A histidine on one of the target's helices lay at the heart of the binding site, with a hydrophobic patch to one side and charged residues to the other. The target was a DUF2605 domain-containing protein, and its partner was a 91-residue minibinder. Every structure and every effect on binding described here was predicted by computation rather than measured.

Target sequence: MNNSELLKQVLDPLLEDYHYWFDRSQELLESGPLEVISAADQSQLLAQVRDAQAELRAAESLYRLSENEVGIDPKLMAKWHRLLMACADLGLKYRQHRYPAE

Starting binder: DDEEEYREEVAEIVEEAMEELEEKLEEFLKNRPPEVRREIEELAEEVEEYLRELRESKGMSPSGLKSLAKYYVASFVKEADKIIRKADKNQ

At the outset, that histidine, H81, was surrounded by binder residues L54, S57 and L68, with S57 supplying a hydrogen bond. The binder's third helix laid S67, L68 and Y71 across the target's hydrophobic patch of L7, V10, L11, L14, I72 and M77. Salt bridges joined binder E53 to target R82 and binder K58 to target D89. Each step mutated the parent, meaning the best binder so far, and was judged against it.

## Step 1: position 53

Mutating E to D at position 53 gave a design predicted to bind worse. From the binder's second helix, aspartate still lay against target R82 and kept the salt bridge, while binder M60 shifted from target L84 to H81. Reaching the same partner with a shorter side chain may have required a less favorable fit nearby.

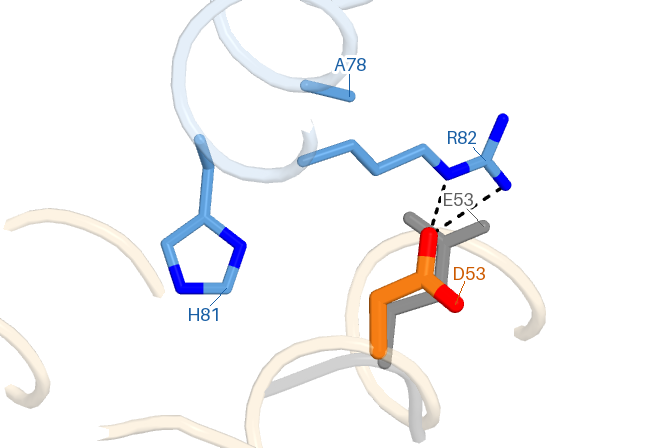
E to D at position 53 beside target A78, H81 and R82, with the old side chain in gray, the new one in orange and target residues in blue. The close-ups each come from a single predicted structure, whose polar contacts are dashed; only those that persist from model to model count as bonds in the text.

## Step 2: positions 61 and 68

With S to G at position 61 and L to W at position 68, the modelled interface deteriorated sharply. The loop serine had only grazed target D17, and glycine made no steady contact. Tryptophan kept target L14 and H81 and hydrogen-bonded to Y18, but gave up M77. Binder Y71 also stopped packing against target I72. The large indole may have disturbed its neighbors, although its effect could not be separated from that of the flexible glycine.

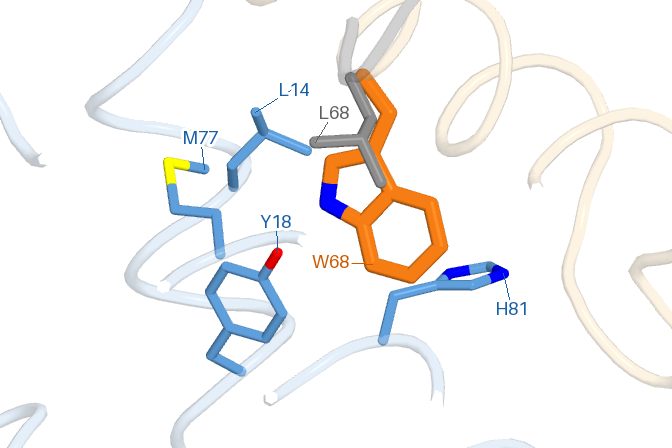
L to W at position 68, with target L14, Y18, M77 and H81.

## Step 3: position 53

The mutant with E to I at position 53 was predicted to bind far worse. Isoleucine still touched target R82 but could not pair with its charge. Binder M60 left target L84, and binder Y72 lost its hydrogen bond to the backbone of target A78. Taken with the aspartate result, this suggested that both the charge and the reach of glutamate mattered.

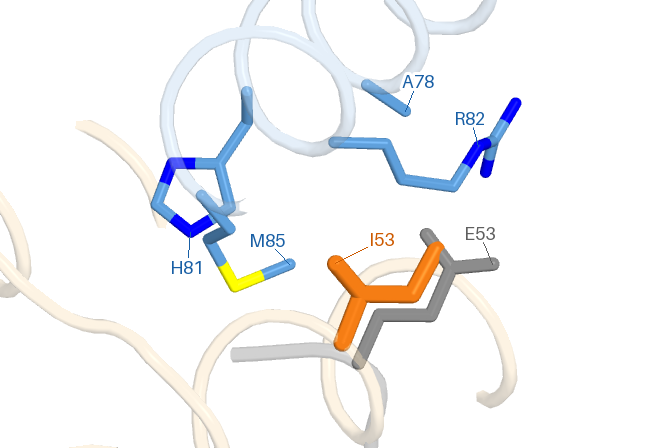
E to I at position 53, with target A78, H81, R82 and M85.

## Step 4: position 56

Changing E to Q at position 56 left the modelled interface essentially unchanged, and the parent was retained. Either side chain only brushed target M85. With no salt bridge across the interface, this acid's charge appeared dispensable.

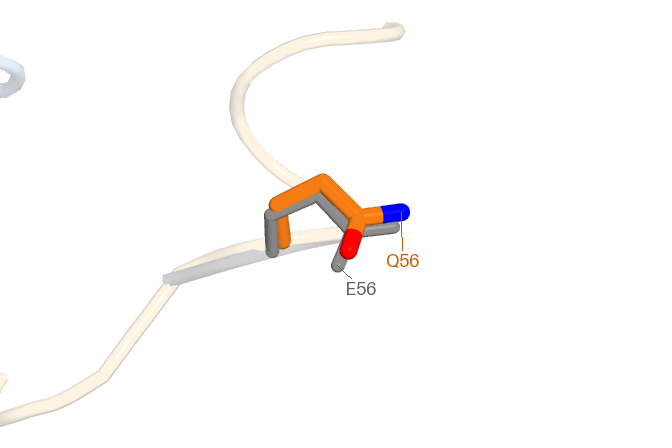
E to Q at position 56, with no target residue near enough to be drawn.

## Step 5: position 57

The modelled interface deteriorated greatly on mutation of S to R at position 57. Serine had rested against target H81 and hydrogen-bonded to it, whereas arginine found no steady partner. Other losses included the salt bridge from binder K58 to target D89 and the contact of binder M60 with target L84. The loop probably lay too close to the histidine to accommodate a long, charged side chain.

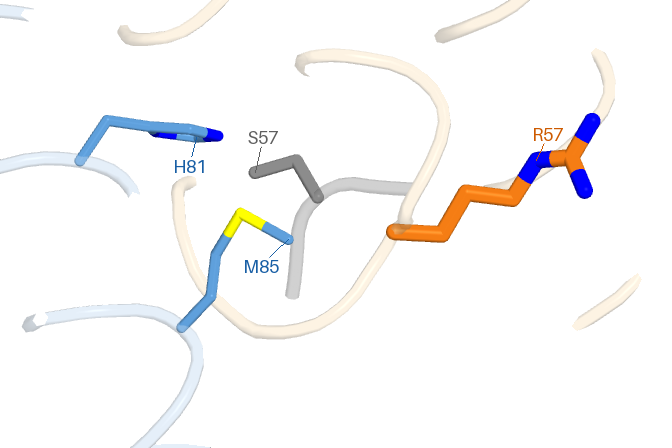
S to R at position 57, with target H81 and M85.

## Step 6: positions 56 and 58

A design combining E to V at position 56 with K to E at position 58 was predicted to bind worse. Valine made no steady contact, and the charge reversal at 58 exchanged a salt bridge with target D89 for one with R95. Binder R55 took over target D89, and the backbone of binder G59 hydrogen-bonded to target W21. These gains apparently did not offset the loss of binder S57's bond to target H81 and of binder M60's packing against target L84. Neither mutation was tested alone.

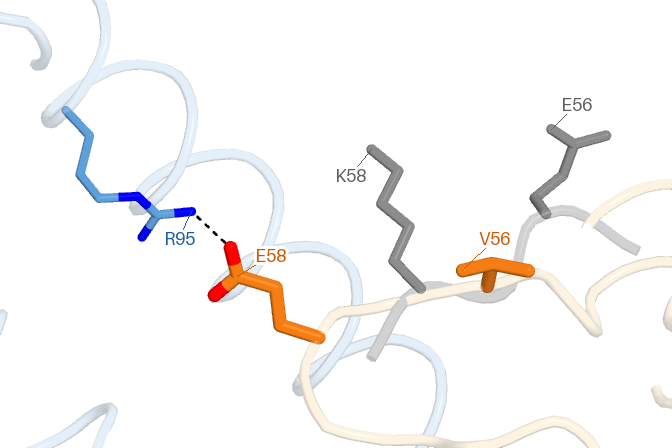
K to E at position 58 and E to V at position 56, with target R95 and the old binder laid onto the new pose.

## Step 7: position 65

Mutation of L to F at position 65 caused a large deterioration in the modelled interface. Leucine had scarcely reached target H81, but phenylalanine packed against it, and the binder's third helix gained contacts with target L7, V10 and E69. Meanwhile binder M60 lost target L84, and binder Y72 lost its bond to target A78. The contacts did not readily explain so large an effect, though crowding at the histidine was a possibility.

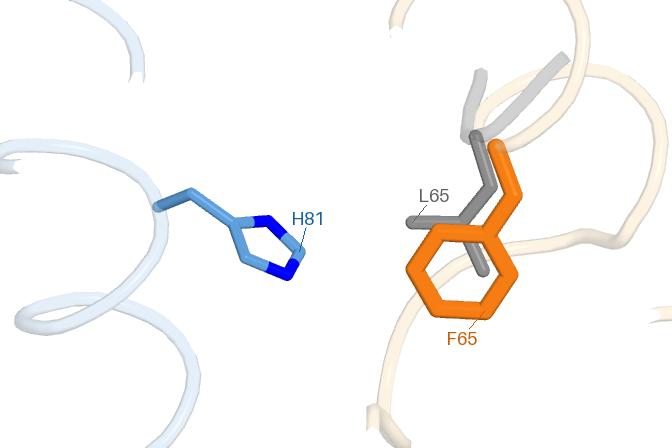
L to F at position 65, beside target H81.

## Step 8: position 60

With M to I at position 60, the design was predicted to bind worse. This loop residue switched its packing from target L84 to M85, and binder Y72 lost its hydrogen bond to target A78. In this parent, the shorter, branched side chain apparently could not reach the surface that methionine had covered.

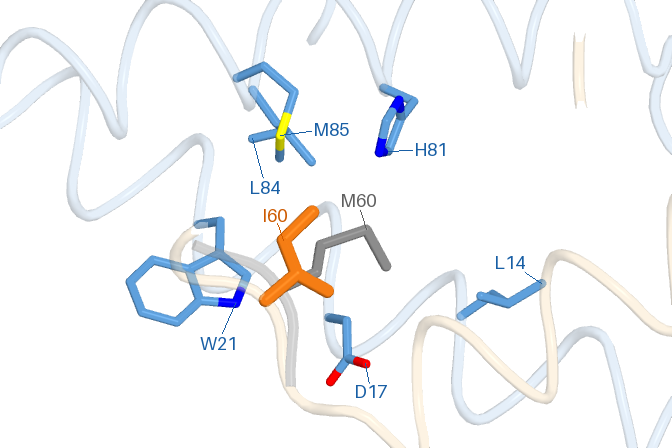
M to I at position 60, with target residues including H81, L84 and M85.

## Step 9: position 58

The modelled interface deteriorated after mutation of K to Y at position 58. Tyrosine spread over target A88, D89 and L92 but could not replace lysine's salt bridge to D89. The contact of binder M60 with target L84 and the bond from binder Y72 to target A78 also disappeared. Broader packing here seemed a poor exchange for those interactions.

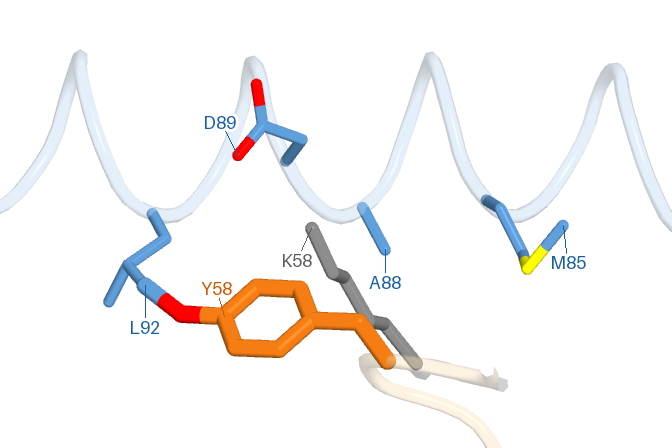
K to Y at position 58, with target M85, A88, D89 and L92.

## Step 10: position 57

Changing S to I at position 57 produced a design predicted to bind far worse. It could not be placed reliably on the target, so no new contacts could be read. Isoleucine, like arginine, was larger than serine and lacked the hydroxyl that had bonded to target H81. Both results pointed to a need for a small polar residue.

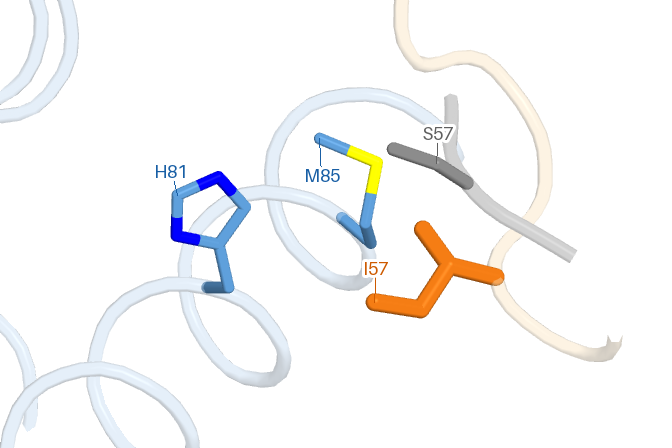
S to I at position 57, with target H81 and M85.

## Step 11: position 54

On mutation of L to K at position 54, the modelled interface deteriorated severely. Leucine had formed part of the nonpolar wall around target H81, and with lysine no dependable binding arrangement emerged. The cost of partly burying a charge beside the histidine was a plausible cause.

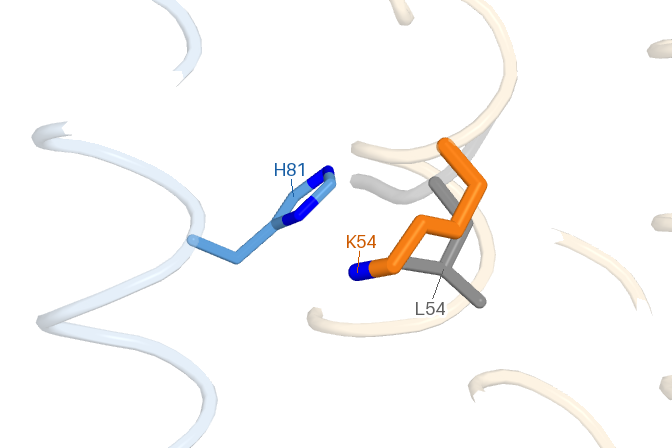
L to K at position 54, beside target H81.

## Step 12: positions 64 and 71

The double mutant with G to H at position 64 and Y to R at position 71 was predicted to bind far worse. Its placement on the target was uncertain. In the parent, glycine had sat near target L14 and D17, while tyrosine had covered much of the hydrophobic patch. Added bulk at 64, a charge at 71, or both could have been responsible.

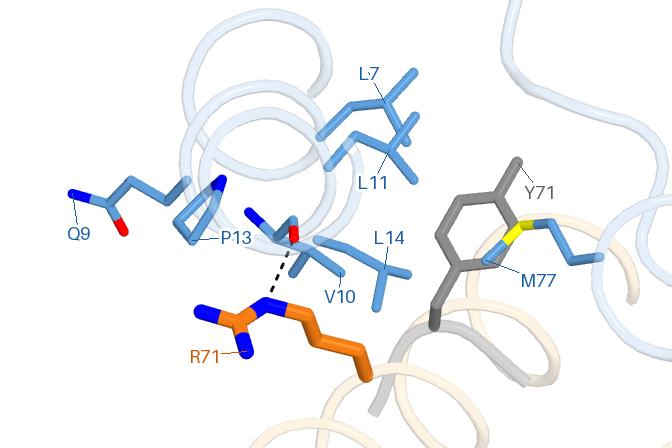
Y to R at position 71, with target residues including L7, V10, L11, L14 and M77.

## Step 13: position 67

With S to L at position 67, the modelled interface improved, and this design became the parent. Serine had touched only target L14, whereas leucine extended from the binder's third helix across target V10, P13 and L14. These nonpolar side chains offered nothing to a hydroxyl, so the gain probably came from burying more hydrophobic surface.

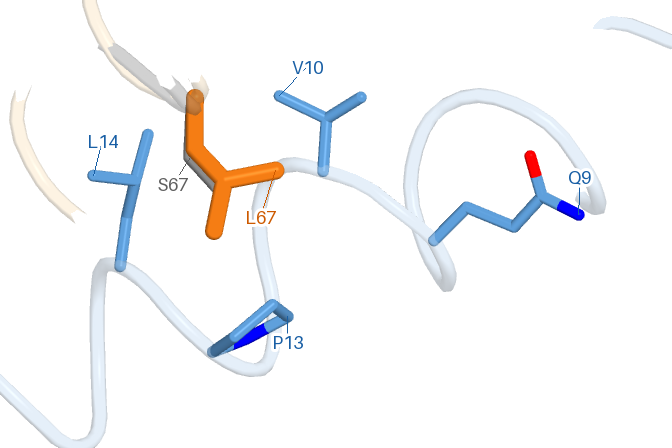
S to L at position 67, with target Q9, V10, P13 and L14.

## Step 14: positions 60 and 71

Combining M to I at position 60 with Y to F at position 71 gave a design predicted to bind better, and both mutations were carried forward. Phenylalanine gave up tyrosine's hydrogen bond to the backbone of target I72, but kept its packing and added target L14 and P74. Isoleucine now met target H81, L84 and M85. Binder A74 settled against target L6 and L7 and made a backbone hydrogen bond to N3, while binder K58 lost its salt bridge and binder Y72 its bond to target A78.

Because the isoleucine alone had been unfavorable in step 8, removing the hydroxyl may have let the helix seat more snugly. The parent had since acquired L67, however, and phenylalanine was never tested alone, so neither mutation could take the credit.

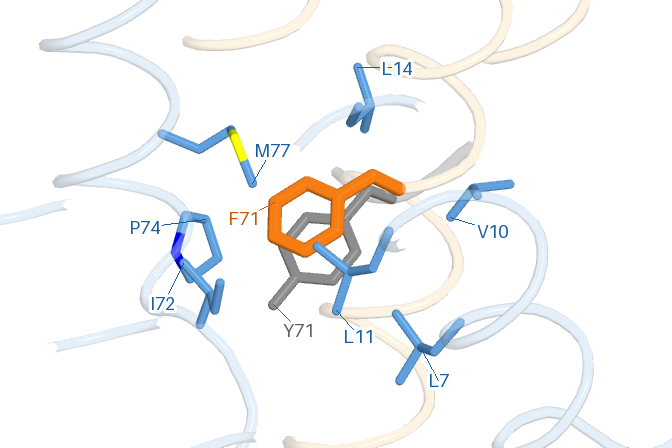
Y to F at position 71, with target L7, V10, L11, L14, I72, P74 and M77.

## Step 15: positions 65 and 68

When L to M at position 65 was paired with L to F at position 68, the modelled interface deteriorated. Methionine made no steady contact, while phenylalanine kept leucine's partners and added target Y18. Binder E46 gained a salt bridge to target K75 and binder Y72 regained its bond to target A78, but binder I60 lost target H81. An aromatic ring at 68 may again have upset the fit, although the contacts and the paired mutations left the cause unclear.

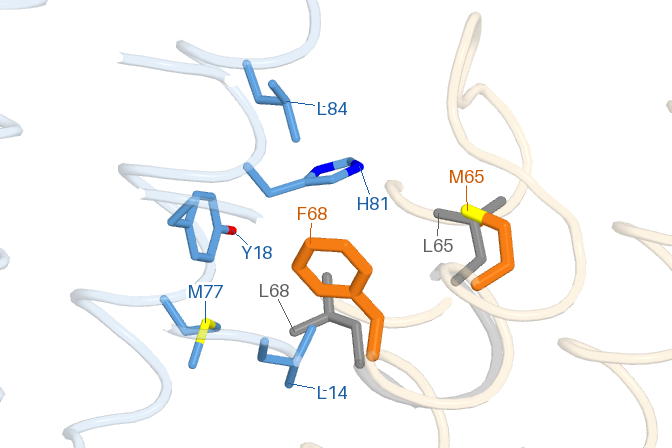
L to F at position 68 and L to M at position 65, with target L14, Y18, M77, H81 and L84.

## Step 16: position 50

The mutant with Y to Q at position 50 was predicted to bind about as well as the parent and was not kept. Tyrosine, on the binder's second helix, had lain against target P74, K75 and A78, whereas glutamine only skimmed P74 and K75. The ring's packing seemed to contribute little.

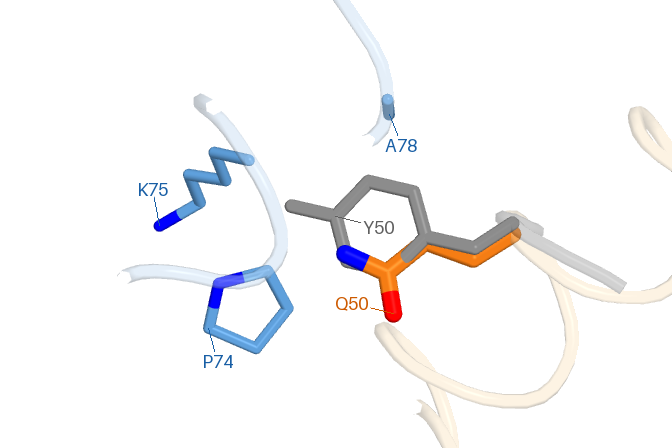
Y to Q at position 50, with target P74, K75 and A78.

## Step 17: position 54

Mutating L to I at position 54 made no appreciable difference to predicted binding, so leucine stayed. Isoleucine made only glancing contact with target H81. Binder I60 lost target H81 and binder L68 lost target L14, while binder Y72 gained target M77. Set beside the lysine result, this suggested that nonpolar character mattered more than exact shape.

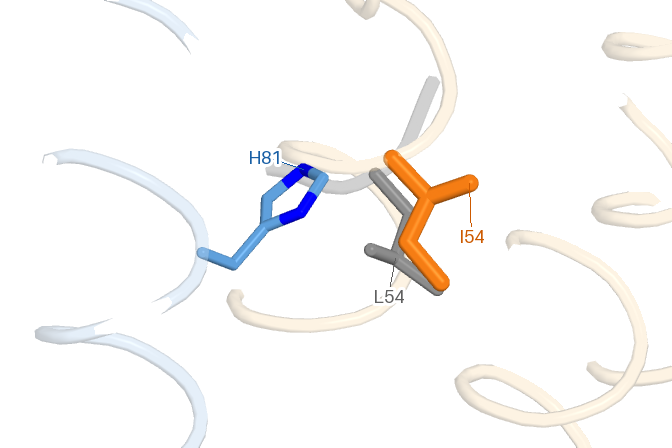
L to I at position 54, beside target H81.

## Step 18: position 70

After mutation of K to R at position 70, the modelled interface held steady, and the parent remained. Both side chains leaned from the binder's third helix onto target V10. They shared a positive charge and a long aliphatic stem, which probably made them interchangeable.

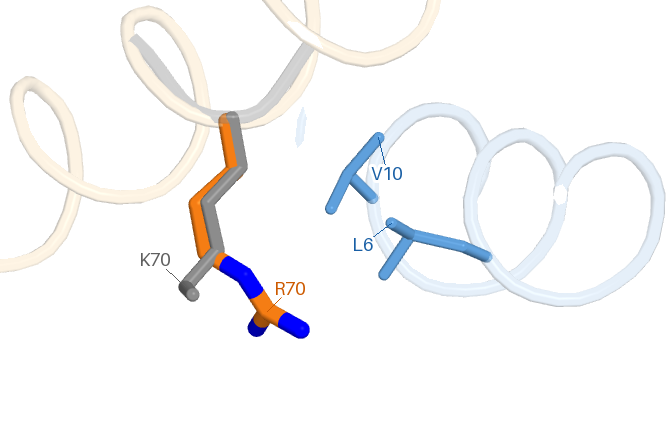
K to R at position 70, with target L6 and V10.

## Step 19: position 50

Changing Y to N at position 50 left predicted binding much as it was, and the mutation was not adopted. Asparagine only brushed target P74 and A78, and binder L68 lost contact with target L14. As with glutamine, a smaller polar residue appeared sufficient here.

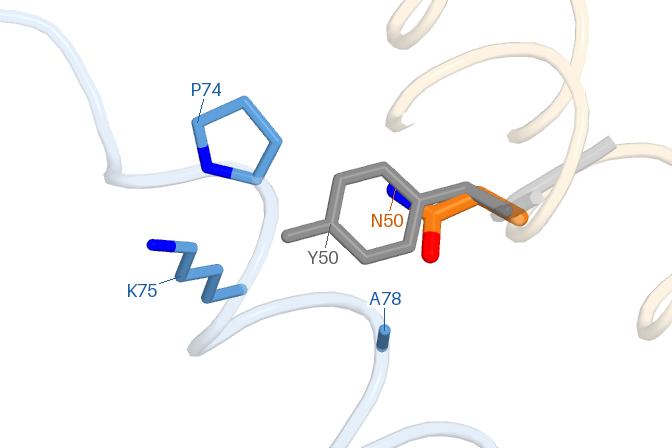
Y to N at position 50, with target P74, K75 and A78.

## The resulting design

The best design came from step 14. It carried M to I at position 60, S to L at position 67 and Y to F at position 71. Its interface was modelled with confidence, and it was predicted to bind better than the starting binder.

Final binder: DDEEEYREEVAEIVEEAMEELEEKLEEFLKNRPPEVRREIEELAEEVEEYLRELRESKGISPSGLKLLAKFYVASFVKEADKIIRKADKNQ

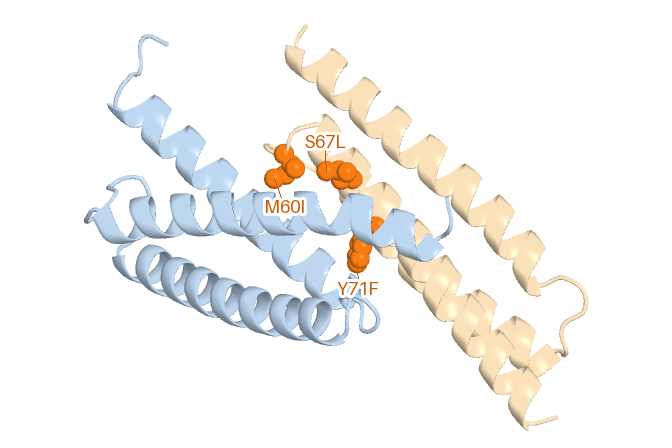
The final complex, with the target in pale blue, the binder in pale orange and the side chains that differ from the start as orange spheres.

The predictions favored a nonpolar face on the binder's third helix, with L67 over target V10, P13 and L14, L68 spanning target L14, M77 and H81, and F71 in the hydrophobic patch. Around target H81, they favored a small hydrogen-bonding serine at binder position 57 and an aliphatic residue at 54. Isoleucine at 60 was favored only in the company of binder L67 and F71. Glutamate at 53 was the best partner tried for target R82. Lysine at 58 fared better than its replacements, although its salt bridge was absent from the final design, and binder positions 50, 56 and 70 tolerated the polar substitutions tried.

The predictions disfavored shortening or removing the acid at 53, enlarging residue 57, and placing lysine at 54 or phenylalanine at 65. On the weaker evidence of paired mutations, they also argued against aromatic rings at 68 and a charge at 71. Overall, they favored covering more of the target's hydrophobic patch while preserving the close fit around its histidine.